# How an antibody meets a metal-sensing repressor: a walk through the mutants

What are we trying to hold? The target is a transcription factor of the ArsR/SmtB family from the Bacillus cereus group, and the sequence shown may be only one domain of it. Proteins of this family typically bind DNA and let go when they sense metal ions.

Target sequence: MSYIIQLIFHSRIQYGVGYMEWKKYERISRELRVFSHPVRISIIRELIRCEECSVTELCNILELSQSTISQHLWRLKSCNIVMSRRSENVRIYWACHAQVKQITAILMRG

The binder is an antibody Fv, one heavy and one light variable domain, with each chain numbered sequentially from its first residue.

Starting binder: VH: EVQLQESGPGLVKPGGSLSLSCAASGFTFSDYRMSWVRQTPERGLEWVAYIKKDGKSAYAPSTVKGRFTVSRDNAKNTLYLQMNSLTSEDTAVYYCAATNVIVGRHFDYWGQGTLVTVSS VL: DIQMTQSPASLSASVGDRVTITCRASENIENVLAWYQQKPGKSPKLLVYNADTLDEGVPSRFSGSGSGTDFSLTISSLQPEDFATYYCQHSWDDPYTFGSGTKLEIK

Computed backbone of the complex, before any changes:
């Protein structure tokens, strides 16, 4: 057991894990950390249900302040879990990350 | 297998009305955003309307807004388009199309299309 | 409204050729762009979505690239069945709009 752990740091090529594969694991890990928060999970669930929502609509549904919802939306957007556009004077958000949406759907069934 | 089948072709005089339907099978209809897209040789492909999966929100461009109404019946797996105040510029092939909103915002599935002719 | 400027309008090429079709959006649409193939008498068929993701079952000789405003579709080695009209389309904001199409003809 321990000798395999020691080899990982010295020979990523020997285990078939390349530099690009490890960067993918780091990206996925960062996405999952941003996803795993009760408010952010609830935002994603509502964006799946309504397909797209304004910040005001999310605040009303989730009964949270606009500053709280906007802060969490900013974090989700920074990891490409949501996108936004301006429509007239309103900012509209939608969930754009297919795998995160699938995970949310699976978890909400249980 | 996925199928989208529009109602048969329609001929209507200017100022008239026509209703189209699209029967869906092979997928969970209530999980998809549904759209109408039309095509002419000179104008190409033009989005006409979409309706969200729960049937409560519908959108159309200014060219047809107020004249065209999209609706859906999720129990019957059917999409509808009501077209009023038709002009010759509404002559086109009309497609129904489906969007899997889990995957993206593009049109995953298309029907065969049905010709609508507006002519005196 | 977001305008989609597609070029060229038509293109003649031989089997085995590499071709590239371009599409330019009048506004930043990030990656919310799709490519469709349409053969005469048939409905459009999805090839690429999210600018660079191949739809299931689409041959690997097709590829999409770009983000923001400039996008391209490349066919690396044309096959006889690839002669068709190709359309780009954004679904960033209402109204969704299509390019005017690129007709790919056999030389």
């Amino acid at each position: 057991m321990s000798y395999i752990i020691q080899l990982i740091f010295h020979s990523r090529i020997q285990y078939g894990v390349g530099y690009m594969e490890w960067k993918k694991y780091e990206r996925i890990s960062r996405e999952l950390r941003v996803f795993s928060h009760p408010v952010r999970i609830s935002i994603i669930r509502e964006l799946i249900r309504c397909e797209e929502c304004s910040v005001t609509e999310l605040c009303n549904i989730l009964e949270l302040s606009q500053s709280t919802i906007s802060q969490h939306l900013w974090r989700l957007k920074s990891c490409n879990i949501v996108m936004s556009r301006r429509s007239e004077n309103v900012r509209i958000y939608w969930a754009c990350h297919a795998q995160v949406k699938q995970i949310t759907a699976i978890l909400m069934r249980g | 297998e996925v199928q989208l089948q529009e109602s048969g072709p329609g001929l209507v005089k200017p100022g008239g009305s026509l209703s189209l339907s699209c029967a869906a099978s092979g997928f969970t209809f209530s999980d998809y955003r549904m759209s109408w897209v039309r095509q002419t040789p000179e104008r190409g492909l033009e989005w006409v309307a979409y309706i969200k999966k729960d049937g409560k929100s519908a959108y159309a461009p200014s060219t047809v807004k107020g004249r065209f109404t999209v609706s859906r019946d999720n129990a019957k797996n059917t999409l509808y388009l009501q077209m009023n105040s038709l002009t010759s510029e509404d002559t086109a092939v009309y497609y129904c199309a489906a969007t899997n909103v889990i995957v993206g915002r593009h049109f995953d599935y298309w029907g065969q299309g049905t010709l609508v002719t507006v002519s005196s | 409204d977001i305008q989609m400027t597609q070029s060229p309008a038509s293109l003649s090429a031989s089997v085995g050729d590499r071709v590239t079709i371009t599409c330019r959006a009048s506004e930043n649409i990030e990656n919310v762009l799709a490519w469709y193939q349409q053969k005469p008498g048939k409905s459009p068929k999805l090839l690429v979505y999210n600018a660079d993701t191949l739809d299931e079952g689409v041959p690997s000789r097709f590829s999409g690239s770009g983000s923001g405003t400039d996008f391209s579709l490349t066919i690396s080695s044309l096959q006889p069945e690839d002669f068709a009209t190709y359309y780009c389309q954004h679904s960033w904001d209402d109204p969704y709009t299509f390019g005017s199409g690129t007709k790919l003809e056999i030389k």

Where on the target does the antibody sit? Its site combines helix residues (Ile48, Arg49, Cys50, Ala98, Lys101, Gln102, Ala105), strand residues (Met83, Ser84, Arg85, Trp94) and a loop with two acids, Glu51 and Glu52. So the surface offers negative charge at the loop, positive charge at Arg49, Arg85 and Lys101, and greasy or aromatic patches between them.

Everything here, structures and verdicts alike, is a prediction model's opinion of the interface; nothing has been measured at the bench. Each mutant is compared with the parent sequence, meaning the best design so far.

## Methionine in place of heavy Lys53

How would we rate methionine in place of Lys53, in the second heavy-chain loop, as a modification to binding? Beneficial, most likely, and the replacement enters the parent sequence. Lys53 uses its side chain to hydrogen-bond the backbone of the target's Ile48, while its own backbone bonds to Glu51. Met53 gives up the first bond, keeps the second, and rests against the target's Arg49 and Glu51. Perhaps an uncharged side chain is simply more comfortable than lysine beside Arg49.

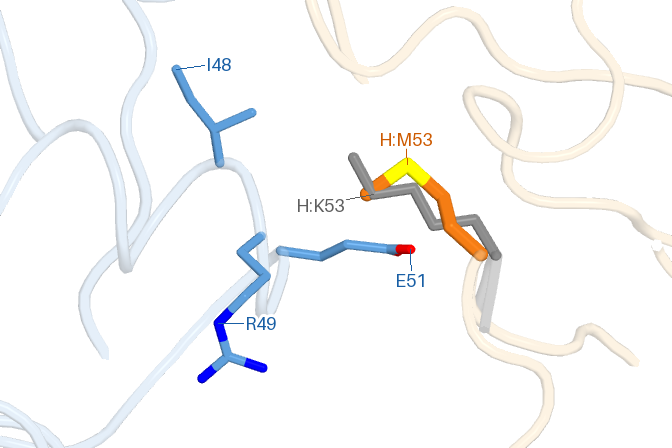
Methionine in place of heavy Lys53, near the target's Ile48, Arg49 and Glu51, with the old side chain gray, the new one orange and the target's residues blue. Dashes in these pictures mark polar contacts in a single prediction; the description keeps to bonds found in a majority of the models.

## Aspartate in place of heavy Lys52, tyrosine in place of heavy Ile102

What affinity change do we expect when aspartate replaces Lys52 and tyrosine replaces Ile102, in the second and third heavy-chain loops? A large decrease, so the parent stands. Lys52 had hydrogen-bonded the backbone of the target's Cys50 and lain against Glu51; Asp52 finds no steady partner. Ile102 had nestled against Ile48, Lys101 and Gln102, whereas Tyr102 lands on His97 and Gln99 in a different overall pose. An acid facing the Glu51 and Glu52 loop probably suffers repulsion, but the pair cannot tell us which replacement moves the antibody.

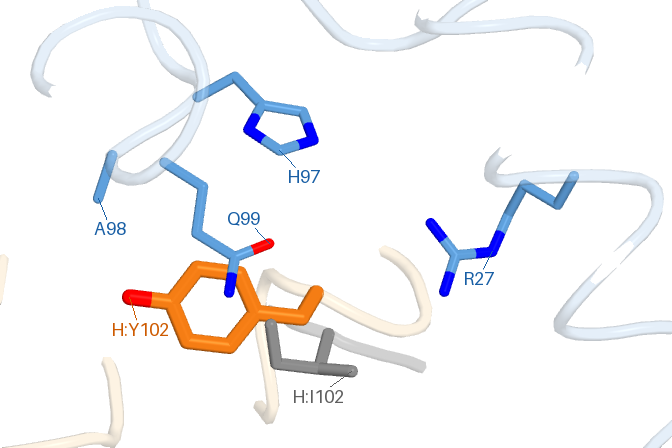
Tyrosine in place of heavy Ile102, with the old binder laid onto the new pose, near the target's Arg27, His97, Ala98 and Gln99.

## Proline in place of light Asn31, glutamate in place of light Trp92

Now the light chain: with proline in place of Asn31 and glutamate in place of Trp92, does binding to the target go down? Yes, far down, by the model's reckoning, and neither replacement is kept. Asn31, in the first loop, had only grazed the target's Met83. Trp92, in the third, had packed on Arg85 and Trp94, with its backbone bonded to Arg85. For the mutant the model offers no arrangement we can trust, so there are no new contacts to read. Losing a large aromatic surface opposite Trp94 is a plausible part of the trouble, though the two changes are not separated.

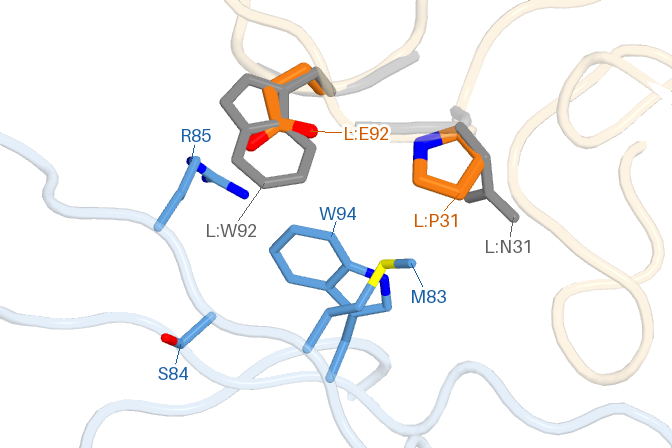
Glutamate in place of light Trp92 and proline in place of light Asn31, laid onto the earlier design's pose, near the target's Met83, Ser84, Arg85 and Trp94.

## Glutamate in place of heavy Asp31

Is the mutant with glutamate in place of Asp31, in the first heavy-chain loop, a stronger binder than the parent sequence? No, the prediction is that they are equivalent, and the parent keeps its aspartate. Neither acid has a steady contact with the target. The charge is unchanged and the side chain only slightly longer, so a quiet result is what we might expect.

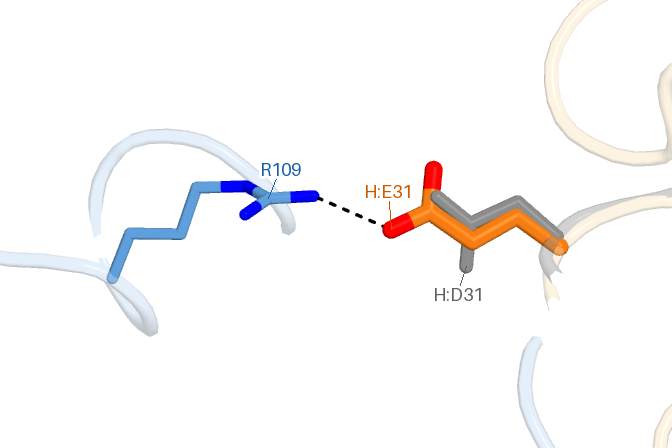
Glutamate in place of heavy Asp31, near the target's Arg109.

## Valine in place of heavy Ile102, lysine in place of light Asn31

Would valine in place of heavy Ile102, together with lysine in place of light Asn31, be a step backward? Yes, predicted binding worsens greatly, and the parent is unchanged. Val102 still packs on the target's Lys101 and Gln102 but no longer reaches Ile48, and its backbone bond to Lys101 is gone. Lys31 loses the faint touch on Met83. Valine's smaller side chain may leave the greasy patch underfilled, yet the lysine changes too, so the blame stays shared.

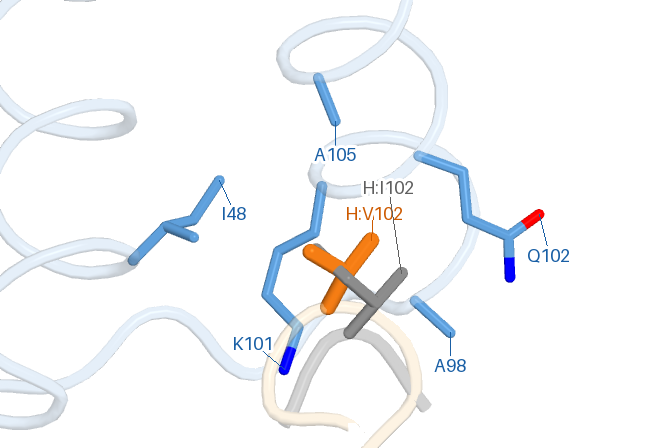
Valine in place of heavy Ile102, near the target's Ile48, Ala98, Lys101, Gln102 and Ala105.

## Histidine in place of heavy Met53, phenylalanine in place of light Trp92

How do we rate histidine in place of heavy Met53 combined with phenylalanine in place of light Trp92? Beneficial, most likely, and both replacements are carried forward. His53 keeps the contacts with the target's Arg49 and Glu51 and adds a side-chain hydrogen bond to the backbone of Arg49, something methionine cannot offer. Phe92 gives up a backbone bond to Arg85 but still packs on Arg85 and Trp94. Elsewhere in the light chain, Glu30 now rests on Met83, and Asp94 forms a salt bridge with Arg85. The gain belongs to the pair; we cannot divide it.

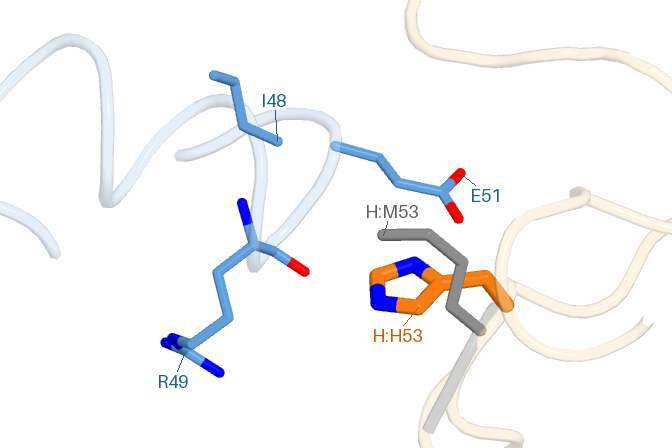
Histidine in place of heavy Met53, near the target's Ile48, Arg49 and Glu51.

## Tyrosine in place of heavy Arg33, isoleucine in place of heavy Tyr50

What affinity change is expected from tyrosine in place of Arg33 and isoleucine in place of Tyr50, both on the heavy chain? A large decrease, and the parent remains. Arg33, in the first loop, had made a salt bridge with the target's Glu51, while Tyr50, in the second, had only brushed Glu52. The model finds no dependable pose for the mutant. Tyrosine carries no positive charge to answer Glu51, which is a likely contributor, but not a proven sole cause.

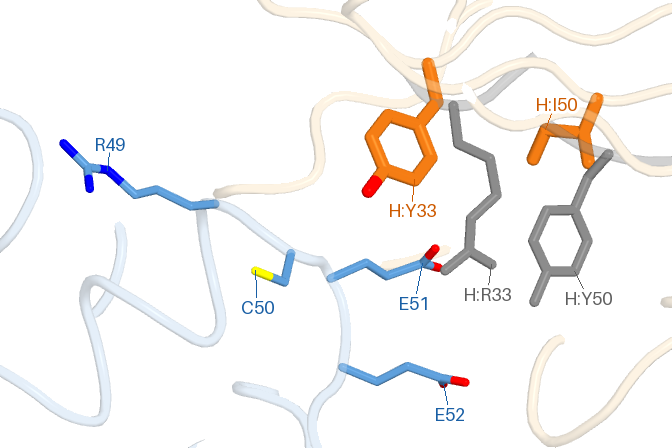
Tyrosine in place of heavy Arg33 and isoleucine in place of heavy Tyr50, near the target's Arg49, Cys50, Glu51 and Glu52.

## Alanine in place of heavy Val101

With alanine in place of Val101, in the third heavy-chain loop, is predicted binding going down? Yes, it goes down, and valine stays in the parent. Val101 packs on the target's Glu51, and its backbone bonds to Lys101. Ala101 keeps the backbone bond but loses the packing. Since this replacement stands alone, we can infer that valine's extra bulk matters here.

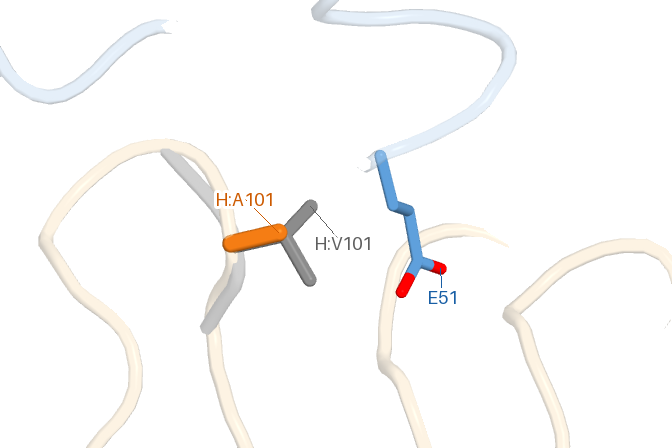
Alanine in place of heavy Val101, near the target's Glu51.

## Lysine in place of heavy Arg105

Is the mutant with lysine in place of Arg105, also in the third heavy-chain loop, stronger than the parent sequence? No, it is predicted to be weaker, so arginine stays. Yet look at the contacts: both residues form a salt bridge with the target's Glu52, pack on Trp94, and sit uneasily near the like charge of Arg85. The listed contacts do not explain the drop. Arginine's larger charged group may simply suit this spot better.

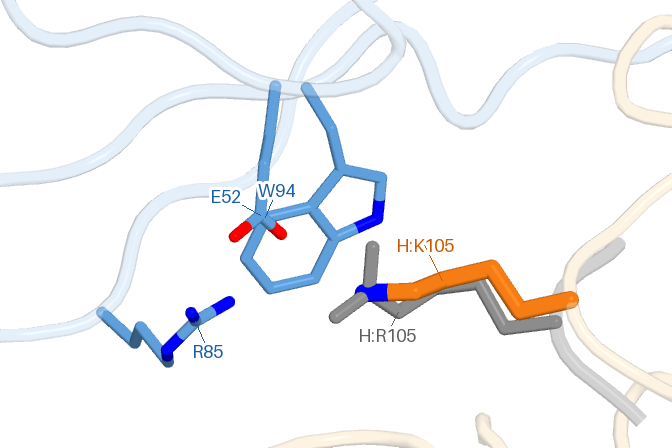
Lysine in place of heavy Arg105, near the target's Glu52, Arg85 and Trp94.

## Asparagine in place of light Asp94

Would asparagine in place of Asp94, in the third light-chain loop, be a step backward? More like standing still, according to the prediction, and the parent keeps aspartate. Asp94 has a salt bridge with the target's Arg85 but also lies near the like charge of Glu52. Asn94 merely grazes Arg85. Removing an attraction and a repulsion together may roughly cancel out.

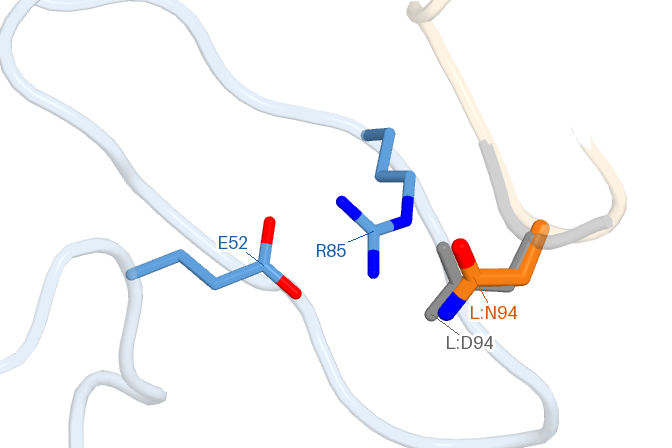
Asparagine in place of light Asp94, near the target's Glu52 and Arg85.

## Threonine in place of heavy Tyr50, aspartate in place of heavy His53

How do we rate threonine in place of Tyr50 with aspartate in place of His53, both in the second heavy-chain loop? Harmful, most likely, and severely so; the parent is kept. Tyr50 had barely met Glu52, and Thr50 meets nothing steadily. Asp53 loses every contact His53 had with the target's Arg49 and Glu51, and light Asp94 drops its salt bridge as well. A negative charge beside Glu51 is probably unwelcome, though threonine may share responsibility.

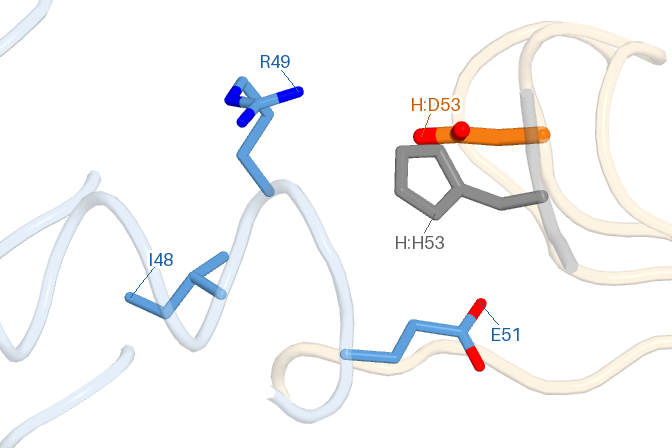
Aspartate in place of heavy His53, near the target's Ile48, Arg49 and Glu51.

## Leucine in place of heavy Ile102

What affinity change do we expect from leucine in place of heavy Ile102? An increase, and leucine joins the parent sequence. In this parent, Ile102 packs on the target's Lys101 and Gln102, with a backbone bond to Lys101. Leu102 packs on Ile48, Lys101 and Ala105 instead, and its backbone bond moves to Gln102. The two side chains are equally greasy but differently shaped, and leucine's shape seems to reach more of the nonpolar surface.

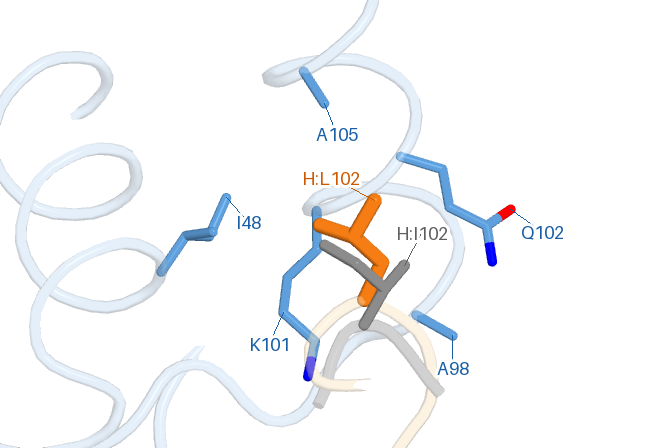
Leucine in place of heavy Ile102, near the target's Ile48, Ala98, Lys101, Gln102 and Ala105.

## Serine in place of light Asp93

After serine replaces Asp93, in the third light-chain loop, is binding to the target going down? No, it is predicted to stay level, and the parent keeps aspartate. This is curious, because Asp93 packs on the target's Arg85 and forms a salt bridge with it, while Ser93 hardly touches it. Neighboring Asp94 loses its own salt bridge too. The contacts alone would suggest a loss, and they do not tell us why none appears.

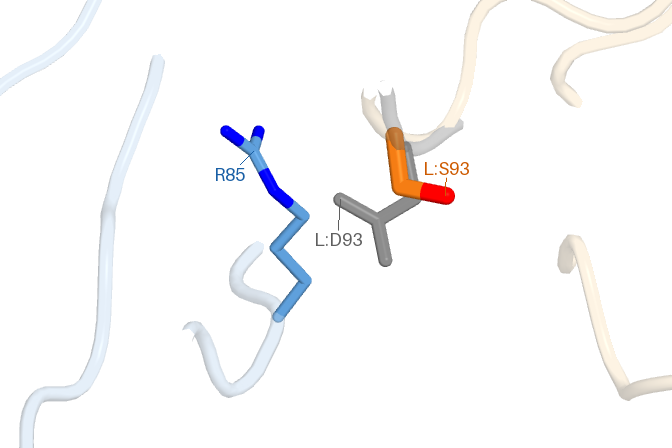
Serine in place of light Asp93, near the target's Arg85.

## Alanine in place of heavy Val103, leucine in place of light Phe92

Is the mutant with alanine in place of heavy Val103 and leucine in place of light Phe92 a stronger binder than the parent? No, much weaker, the model predicts, and neither replacement is retained. Val103 only skims the target's helix, and Ala103 does much the same. Phe92 packs on Met83, Arg85 and Trp94; Leu92 holds only Trp94. Heavy Lys52 also loses a hydrogen bond to the backbone of Glu52. The missing aromatic ring is the more visible change, but the pair leaves the cause open.

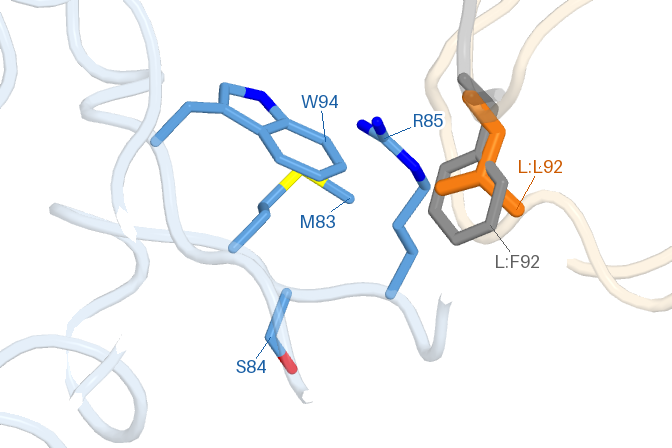
Leucine in place of light Phe92, near the target's Met83, Ser84, Arg85 and Trp94.

## Tyrosine in place of heavy His53, methionine in place of light Phe92

Would tyrosine in place of heavy His53, with methionine in place of light Phe92, be a step backward? Yes, predicted binding worsens greatly, and the parent stands. Tyr53 packs on the target's Arg49 but loses the hydrogen bonds to Arg49 and Glu51. Met92, like leucine before it, keeps only Trp94. The Lys52 bond to Glu52 and the Asp94 salt bridge disappear too. Both positions lose contacts, so both may contribute.

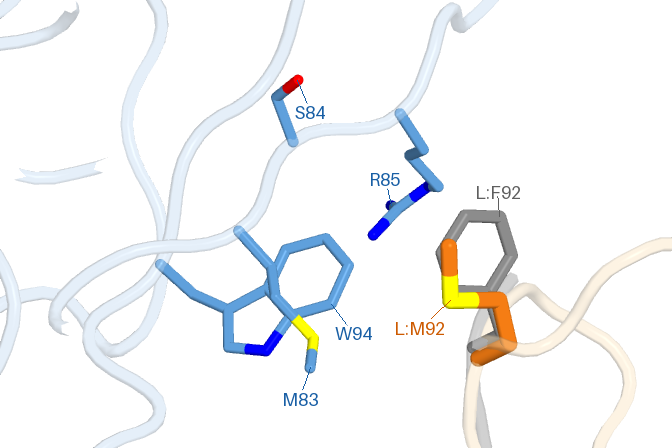
Methionine in place of light Phe92, near the target's Met83, Ser84, Arg85 and Trp94.

## Glutamine in place of heavy His53, tyrosine in place of light Phe92

How do we rate glutamine in place of heavy His53 with tyrosine in place of light Phe92? Harmful, most likely, and by a wide margin; the parent is kept. Gln53 only brushes the target's Ile48, Arg49 and Glu51, without histidine's hydrogen bonds. Tyr92 gains a backbone bond to Arg85 and packs on Arg85 and Trp94, but leaves Met83. Bonds from heavy Lys52 and Leu102, and the Asp94 salt bridge, are lost as well. Tyrosine's added polar group may fit poorly near Met83, though again the two replacements arrive together.

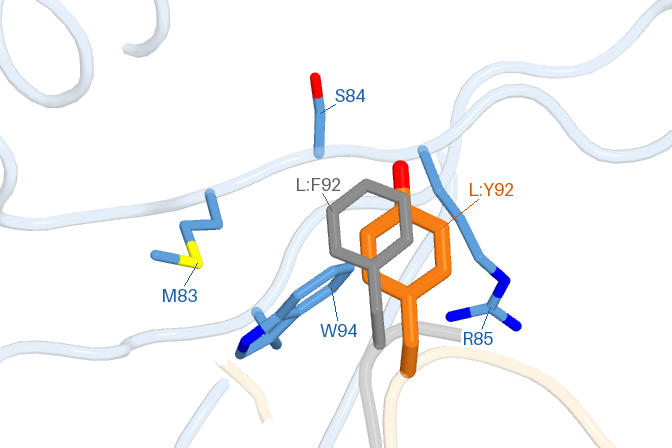
Tyrosine in place of light Phe92, near the target's Met83, Ser84, Arg85 and Trp94.

## The design that remains

Which sequence is best overall? It is the parent carrying His53 and Leu102 on the heavy chain and Phe92 on the light chain, predicted to bind far better than the starting antibody.

Final binder: VH: EVQLQESGPGLVKPGGSLSLSCAASGFTFSDYRMSWVRQTPERGLEWVAYIKHDGKSAYAPSTVKGRFTVSRDNAKNTLYLQMNSLTSEDTAVYYCAATNVLVGRHFDYWGQGTLVTVSS VL: DIQMTQSPASLSASVGDRVTITCRASENIENVLAWYQQKPGKSPKLLVYNADTLDEGVPSRFSGSGSGTDFSLTISSLQPEDFATYYCQHSFDDPYTFGSGTKLEIK

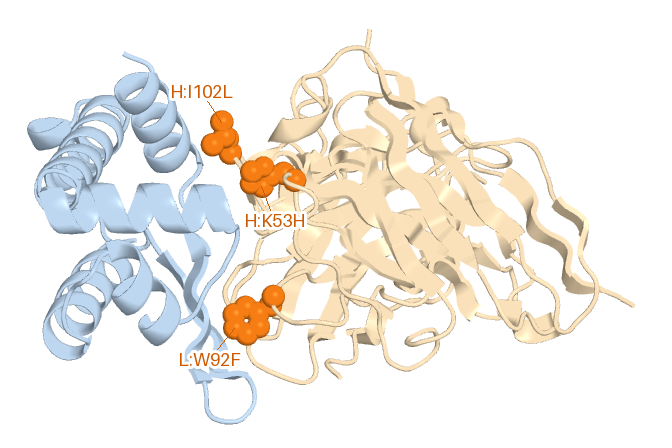
The whole final complex, target pale blue and binder pale orange, with the side chains that differ from the start shown as orange spheres.

## What this target wants from a binder

What do the predictions favor? At the acidic loop, they favor positive charge: heavy Arg33 and Arg105 pair with Glu51 and Glu52, and Lys52 bonds to the backbone there. Lysine alone at position 105 is predicted to be weaker, so arginine is preferred. The evidence at 33 and 52 comes from paired replacements and is less certain.

At heavy 53, the best choice seen is histidine, which bonds to the backbone of Arg49 while its own backbone holds Glu51. Methionine improves on lysine; aspartate, tyrosine and glutamine appear only in losing pairs. Along the helix, heavy 101 wants valine's bulk rather than alanine, and heavy 102 wants a greasy side chain, with leucine ahead of isoleucine.

At light 92, an aromatic residue facing Arg85 and Trp94 looks right, and phenylalanine also reaches Met83. Leucine, methionine, tyrosine and glutamate all fare badly there, but always with a partner. Light 93 and 94 seem forgiving: each acid can be replaced singly, with serine or asparagine respectively, at little predicted cost. Replacing both at once is untested.

What should be avoided? Chiefly, acids at heavy 52 and 53, close to the target's own glutamates, and small side chains where the interface needs filling.